The most distinctive residue of this site is a serine at the start of a helix, preceded by an aspartate and followed by an alanine and a glycine. The target is an anti-sigma factor antagonist from Streptomyces, and in this protein family the conserved serine is the one whose phosphorylation switches partner binding.

Target sequence: MTEDLHLAVEHTHGSLTVTTVTGEISFRTAPHLRARGLELIGQGHHQLVLDLSDVGFCDSAGLSALIGIWHAAQGAGGTLALAAVPDRLMRVLTLTGLHTVLPAYATVADALAAHQRDTA

The binder is a 90-residue minibinder, and its first version is the parent for the trials that follow.

Starting binder sequence: SNREAEIKAIVEDPVLIQAILLNTVKRLKKELKEAGEGEKKQIREDIALIGGLFLVGYADYLILRPLFGEENKKKMEDMMKEFKEVMAEN

Here is the predicted structure of the unmutated complex.
Amino acid sequence: MTEDLHLAVEHTHGSLTVTTVTGEISFRTAPHLRARGLELIGQGHHQLVLDLSDVGFCDSAGLSALIGIWHAAQGAGGTLALAAVPDRLMRVLTLTGLHTVLPAYATVADALAAHQRDTA
Amino acid sequence: SNREAEIKAIVEDPVLIQAILLNTVKRLKKELKEAGEGEKKQIREDIALIGGLFLVGYADYLILRPLFGEENKKKMEDMMKEFKEVMAEN
């Protein structure tokens, strides 16, 4: 049986890998999200953007998984950014201050633009 | 660095995630007391949003409780007591 959460690499732009996340990020699926993110980093995708446009729900277990992926990316010399973040999740990140750790953008284009500024 | 150590602790210690959520609710409740009437609706919605996440996280803890050490069980349960007190204000 397929799990309720799926990650698919869409493309790379230089060193940046854009990966879509589909499904819900909750207690049940967060371990899978963490495992898949760490797998991508181990495969060399150290500069990750997660496109969250098809993610409607994220709880504290989901936040922990995202932080864990970020930590692993940093350890590999890269980073993690979130793109197309749903309004409710963006509000949570802002209110908690977690946006200072997990850069979050309204669109994939915004995340790509921020990456280009860092390489200038 | 201290930031990396803090992030690692958050990943490996669900107590820290719950503490972040509780502290956020506490800050929002303080802001609510000081807010003009036009701001209060949004602040109440934010409190409900963060408080809801805290409650879901606590429910997850109850499922996983047998895996927690006694010190962390106490911390989780003390935070729930404080959360109830904070939510009962106003």

Structures and outcomes alike are computed, not measured: a model's reading of the predicted interface, rather than an assay, settles every comparison below.

The serine is S60 of the target. Around it lie D59 and F27 in loops, then L63, S64 and I67 further along the helix that S60 begins. A second stretch of helix supplies R88, R91, V92, L95 and T96. The site is therefore mixed: greasy patches, small polar groups and several positive charges.

The starting binder meets it with two helices. In helix 1, I17 lies against S60, I20 against T96 and T24 against L95, while the side chain of R27 hydrogen-bonds to the backbone of L95. In helix 2, D46 forms a salt bridge with R91, L49, I50 and L53 cover V92 and its neighbours, and D60 and I63 reach F27. D60 also sits close to D59, a residue of like charge.

Trial 1: L21M

The L21M variant shows unchanged predicted binding to the target, and the parent stays as it is. Binder residue 21 is in helix 1, next to I20. The parent's leucine makes only marginal contact with S60 and T96 of the target; methionine settles more firmly against T96. Both side chains are hydrophobic and similar in size, which probably explains why so little changes.

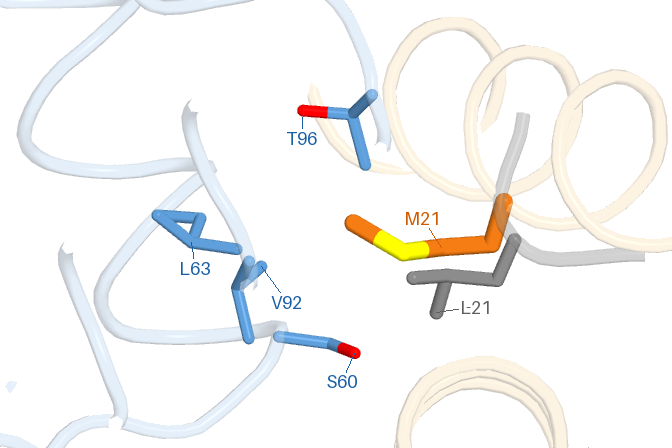
Close-up of L21M, with the old side chain in gray, the new one in orange and target residues S60, L63, V92 and T96 in blue. In every panel, a dashed line is a polar contact in that particular model; the description keeps to bonds found in a majority of the models.

Trial 2: D46M

Record for D46M. Predicted outcome: loss of affinity. The mutation is not kept. D46, in helix 2, pairs its negative charge with R91 of the target and also touches L95. Methionine still lies against both residues, but it has no charge, so the salt bridge is gone. The likely reason for the loss is that hydrophobic contact does not replace a charge pair with an arginine.

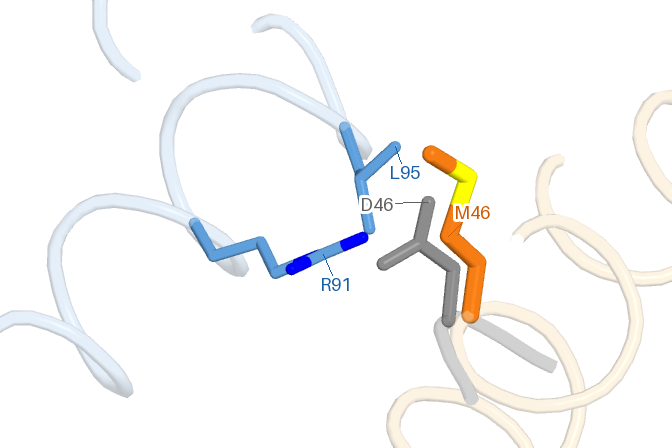
Close-up of D46M, showing the exchange beside target residues R91 and L95.

Trial 3: G57H

The G57H substitution reduces predicted affinity for the target, so the parent is retained. G57 lies in helix 2, where it has no side chain and only grazes S60. Histidine gains a hydrogen bond to S60 and fuller contact with it, yet I17 in helix 1 loses its own contact with the same serine. A plausible reading is that the bulkier side chain costs more here than its new bond returns.

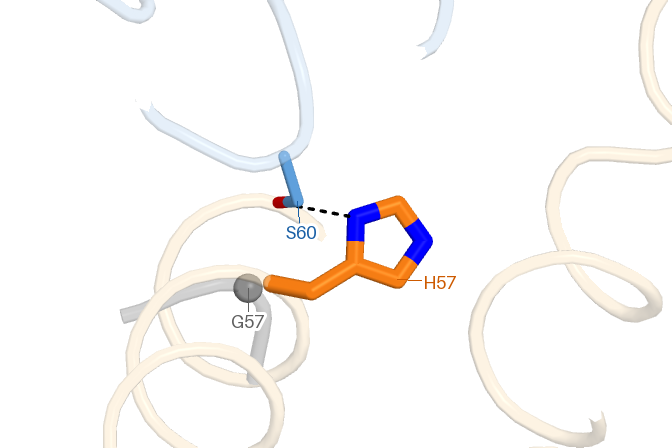
Close-up of G57H, showing the exchange beside target residue S60.

Trial 4: I20E

In this binder, I20E strongly reduces predicted binding, and it is discarded. I20 is in helix 1, resting against T96 of the target. Glutamate keeps only a trace of that contact. The large drop probably reflects the cost of putting a negative charge where a hydrophobic side chain had been, with no new partner to compensate.

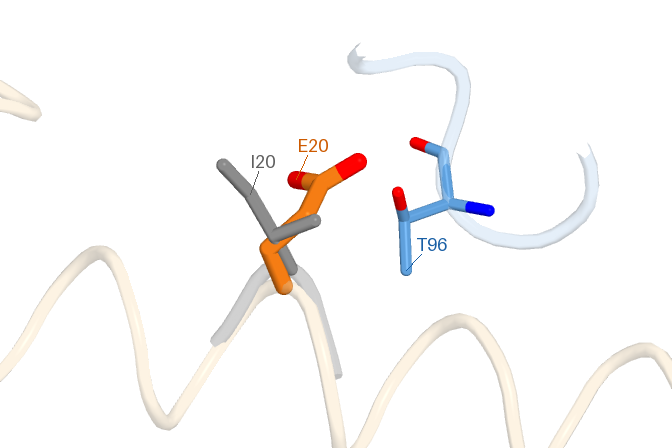
Close-up of I20E, showing the exchange beside target residue T96.

Trial 5: L53E

Our model suggests that L53E does not affect recognition of the target, and the parent carries on unchanged. L53 is in helix 2 and covers V92. Glutamate gives up that contact, lies against D59 instead, and hydrogen-bonds through its side chain to the backbone of S60. The new bond may offset the lost hydrophobic contact and the nearness of a second negative charge.

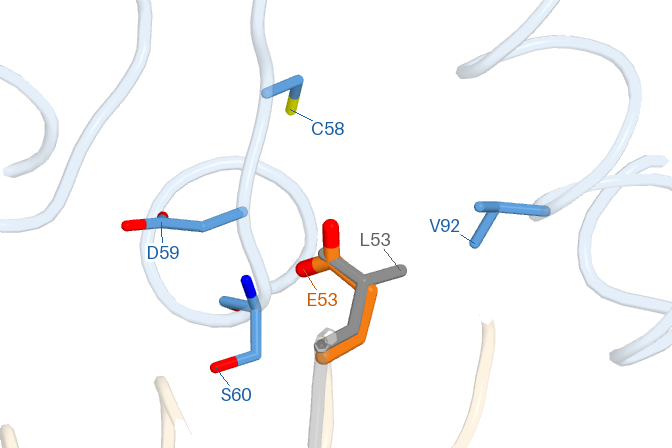
Close-up of L53E, showing the exchange beside target residues C58, D59, S60 and V92.

Trial 6: L21Y

The L21Y variant shows reduced predicted binding to the target and is set aside. This is the helix 1 position where methionine made no difference. Tyrosine does more than either leucine or methionine on paper: it hydrogen-bonds to S60 and lies against both S60 and T96. These added contacts do not explain the loss. Tyrosine's larger, aromatic side chain may be harder to accommodate here, but the contacts do not show this directly.

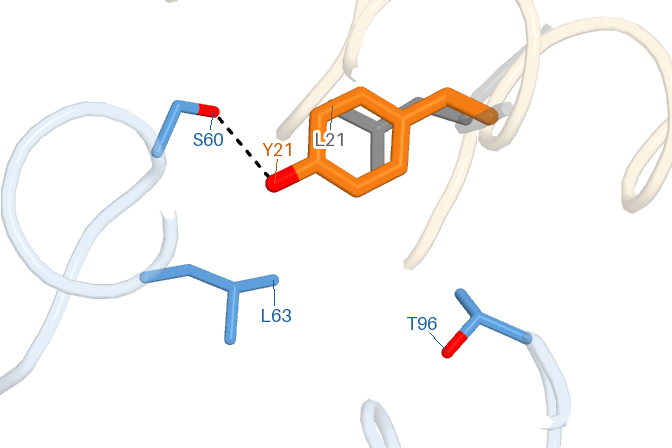
Close-up of L21Y, showing the exchange beside target residues S60, L63 and T96.

Trial 7: L53T

Record for L53T. Predicted outcome: loss of affinity. The parent is kept. At this helix 2 position the leucine covers V92, and glutamate held its own by finding other contacts. Threonine is shorter and manages only slight contact with D59 and V92. The probable cause is simple: too little side chain to fill the space, and no hydrogen bond to make up for it.

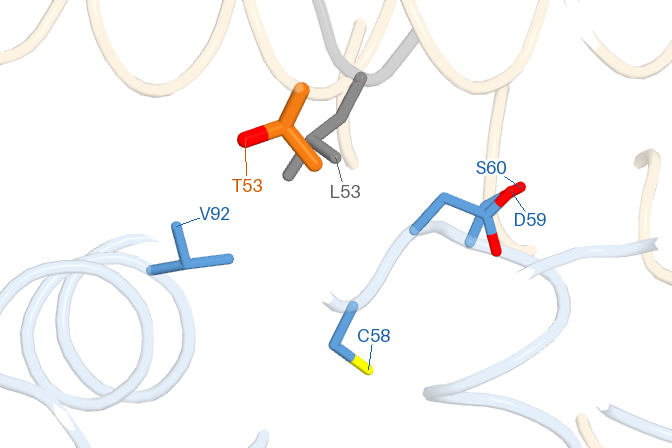
Close-up of L53T, showing the exchange beside target residues C58, D59, S60 and V92.

Trial 8: Q18R

The Q18R substitution is neutral with respect to predicted affinity for the target, and the parent does not change. Q18 follows I17 in helix 1 and has only a fleeting contact with S60. Arginine, longer and positively charged, has the same fleeting contact and gains nothing else. A residue so lightly engaged probably has little influence on the interface either way.

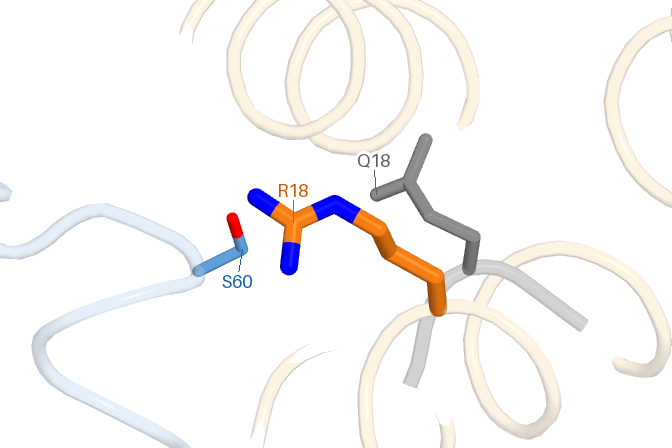
Close-up of Q18R, showing the exchange beside target residue S60.

Trial 9: D46F

In this binder, D46F reduces predicted binding, and the parent's aspartate remains. Phenylalanine, like methionine before it, stays against R91 and L95 but cannot form the salt bridge with R91. Contact between I17 and S60 also disappears elsewhere in the interface. With two different uncharged side chains both falling short, the missing negative charge is the likeliest common cause.

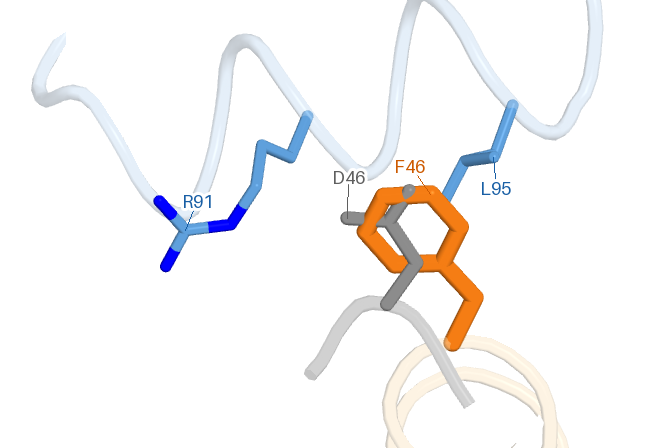
Close-up of D46F, showing the exchange beside target residues R91 and L95.

Trial 10: L53I

Our model suggests that L53I does not affect recognition of the target, so leucine stays in the parent. Isoleucine keeps the contact with V92 and adds D59 and S60, while I17 picks up L63. Even so, the prediction does not move. Leucine and isoleucine are equally large and similarly hydrophobic, which fits a swap that costs nothing; why the extra contacts bring no benefit is not clear.

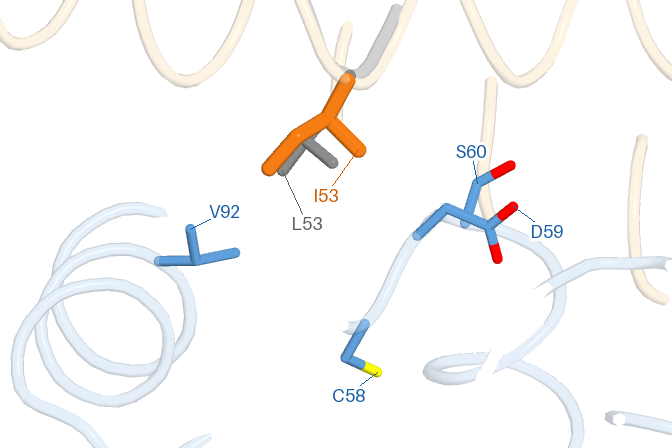
Close-up of L53I, showing the exchange beside target residues C58, D59, S60 and V92.

Trial 11: L28F

The L28F variant shows unchanged predicted binding to the target and is not carried forward. L28 sits just after R27 in helix 1, at the margin of L95. Phenylalanine makes firmer contact with L95, and I17 gains L63 elsewhere. One hydrophobic side chain has replaced another, and the added aromatic surface seems to be worth little at this edge.

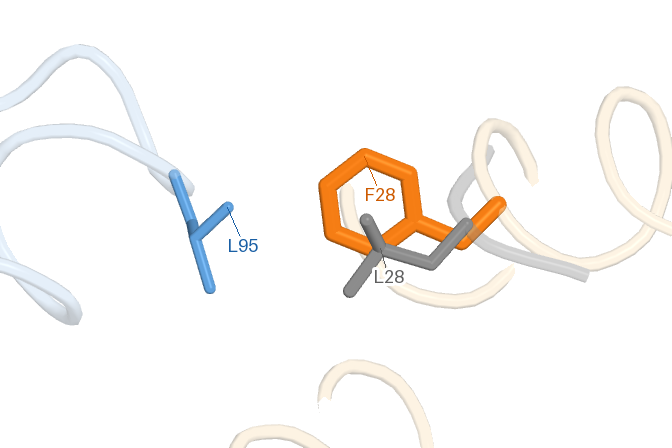
Close-up of L28F, showing the exchange beside target residue L95.

Trial 12: I17N

Record for I17N. Predicted outcome: loss of affinity. The mutation is dropped. I17 is in helix 1 and lies against S60. Asparagine appears better connected, with hydrogen bonds to both the side chain and the backbone of S60 and contact with L63, S64 and I67. The loss suggests that these polar bonds do not repay the hydrophobic side chain given up beside L63 and I67.

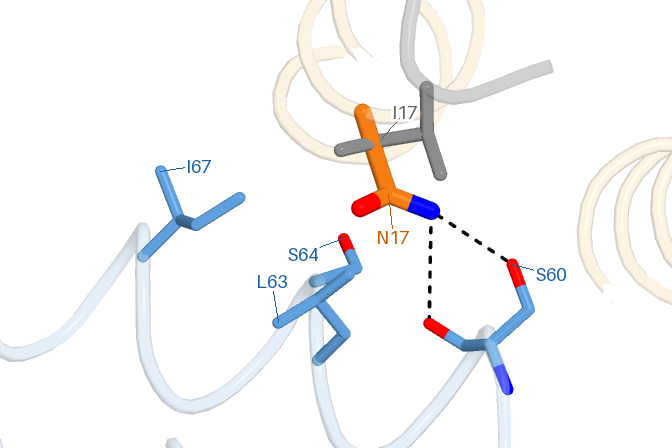
Close-up of I17N, showing the exchange beside target residues S60, L63, S64 and I67.

Trial 13: I17Q

The I17Q substitution reduces predicted affinity for the target, and isoleucine remains in the parent. Glutamine leaves S60 and lies against L63 instead, while the backbone of G57, across in helix 2, gains a hydrogen bond to S60. A polar side chain against a leucine is a poor match, which probably outweighs the bond formed at G57.

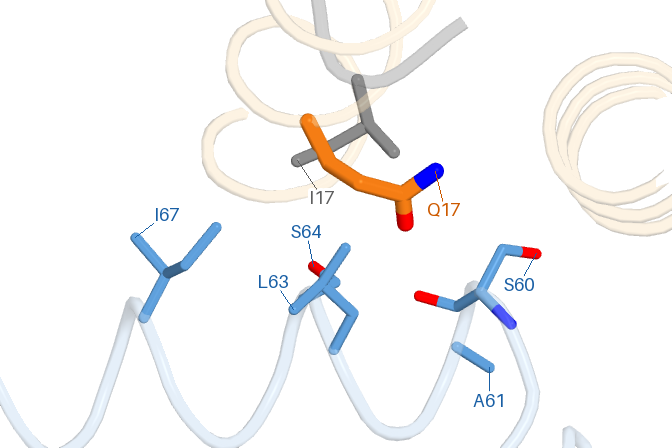
Close-up of I17Q, showing the exchange beside target residues S60, A61, L63, S64 and I67.

Trial 14: T24W

In this binder, T24W greatly reduces predicted binding, and it goes no further. T24 is a small residue in helix 1 that rests against L95. With tryptophan there, the model no longer places the binder on the target with any confidence, so its new contacts cannot be read. The most likely reason is size: a large aromatic side chain where a small one fitted.

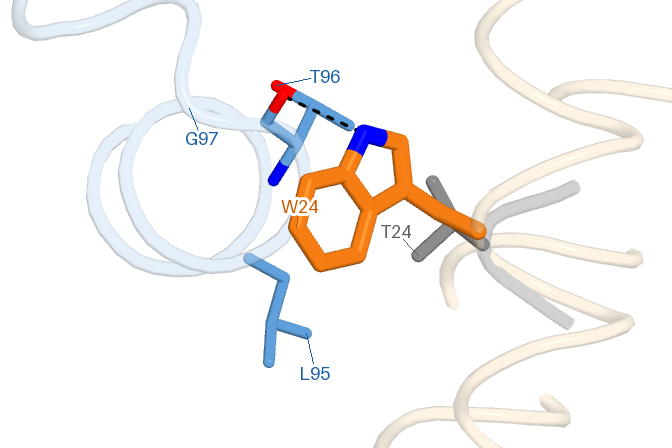
Close-up of T24W, showing the exchange beside target residues L95, T96 and G97.

Trial 15: I17H

Our model suggests that I17H severely hinders recognition of the target, and the parent is unaltered. Histidine hydrogen-bonds to the backbone of S60 and touches S60, L63 and S64, so it does not lack contacts. Like asparagine and glutamine, however, it replaces a hydrophobic side chain with a polar one, and that shared feature is the probable reason. Why its loss is larger than theirs remains unexplained.

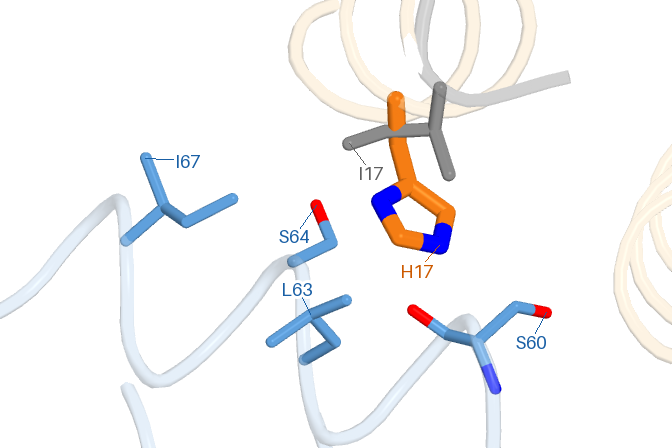
Close-up of I17H, showing the exchange beside target residues S60, L63, S64 and I67.

Trial 16: V56N

The V56N variant shows improved predicted binding to the target, and it becomes the new parent. V56 is in helix 2, just before G57, and only skims D59. Asparagine has an equally slight contact, now with S60. The changes elsewhere are more visible: I17 reaches L63 and I67, and the backbone of G57 hydrogen-bonds to S60. The gain may come from this closer fit around S60, since the direct contacts of residue 56 do not account for it.

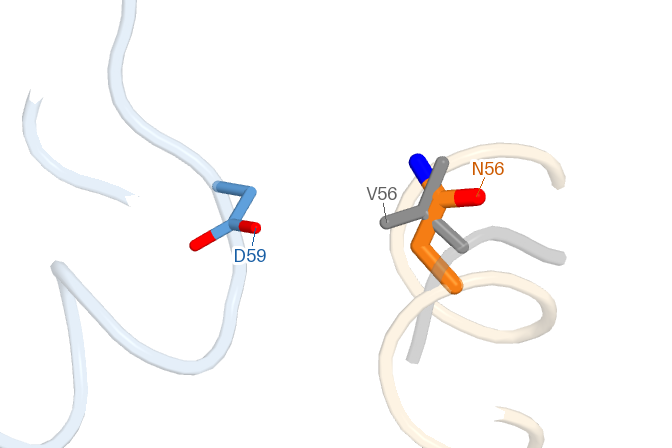
Close-up of V56N, showing the exchange beside target residue D59.

Trial 17: P14A

Record for P14A. Predicted outcome: gain of affinity. The mutation joins V56N in the parent. Residue 14 is in helix 1 and has the same slight contact with S64 before and after. Elsewhere, I10 now lies against R34, and N56 hydrogen-bonds to both the side chain and the backbone of S60, although I17 loses I67. Alanine suits a helix better than proline does, so a better-formed helix 1 may underlie the gain.

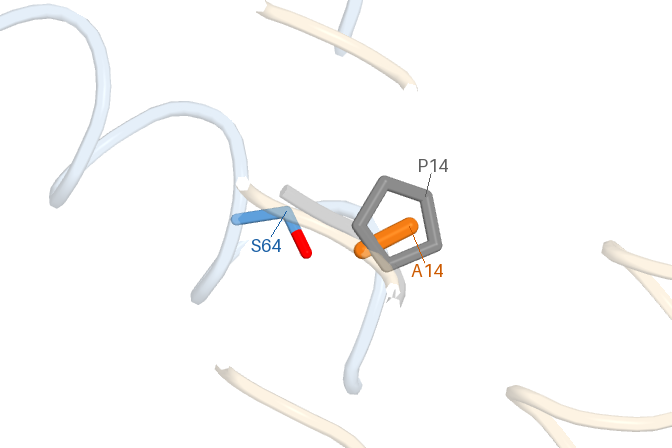
Close-up of P14A, showing the exchange beside target residue S64.

Trial 18: L53S

The L53S substitution reduces predicted affinity for the target, so the parent keeps its leucine. In this parent L53 lies against D59 and V92. Serine retains only a faint contact with S60, and N56 loses its hydrogen bond to the S60 backbone. As with threonine, the short polar side chain probably leaves too much of the surface uncovered.

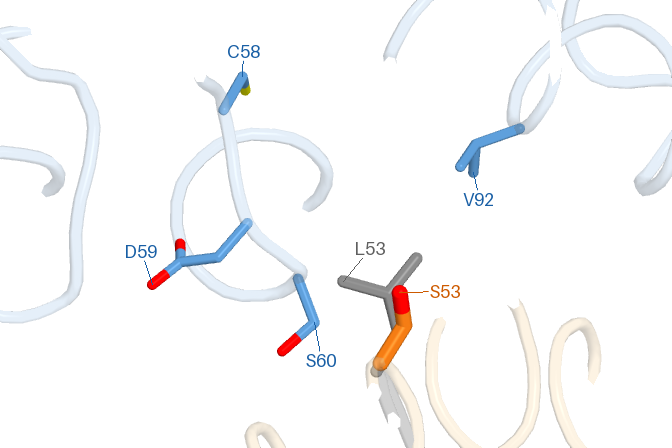
Close-up of L53S, showing the exchange beside target residues C58, D59, S60 and V92.

The best design

The best design is the parent that carries V56N and P14A. It is predicted to be far better than the starting binder, and its modelled interface is confident.

Final binder sequence: SNREAEIKAIVEDAVLIQAILLNTVKRLKKELKEAGEGEKKQIREDIALIGGLFLNGYADYLILRPLFGEENKKKMEDMMKEFKEVMAEN

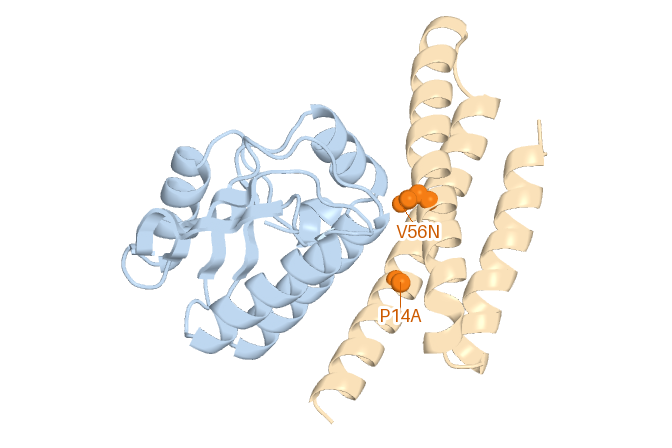
The whole final complex, with the target in pale blue, the binder in pale orange and the side chains that differ from the start, N56 and A14, as orange spheres.

What this target wants from a binder

The predictions favor two helices that close around S60, with hydrophobic side chains at the centre and negative charges placed where the target has arginines. Position 17 should stay hydrophobic: asparagine, glutamine and histidine all lose, even when they bond to S60. Position 20 also favors a hydrophobic side chain near T96, and glutamate is costly there. Position 24 should stay small beside L95, judging from tryptophan alone.

Position 46 calls for a negative charge facing R91; neither methionine nor phenylalanine replaces it. D13 forms a similar salt bridge with R34 in the final model, though no trial tests it. Position 53 needs reach. Leucine, isoleucine and glutamate are predicted to be about equivalent, while threonine and serine appear too short.

Next to S60, asparagine at 56 and the bare glycine at 57 are favored, and histidine at 57 is not. The hydrogen bonds from N56 appear only once P14A is also present, so their separate worth is unknown. Positions 18, 21 and 28 tolerate modest changes, but tyrosine at 21 is a predicted loss.

The broader caution is that counting contacts misleads here. Several mutations gain hydrogen bonds to S60 and still lose, while the two that help barely change their own immediate contacts.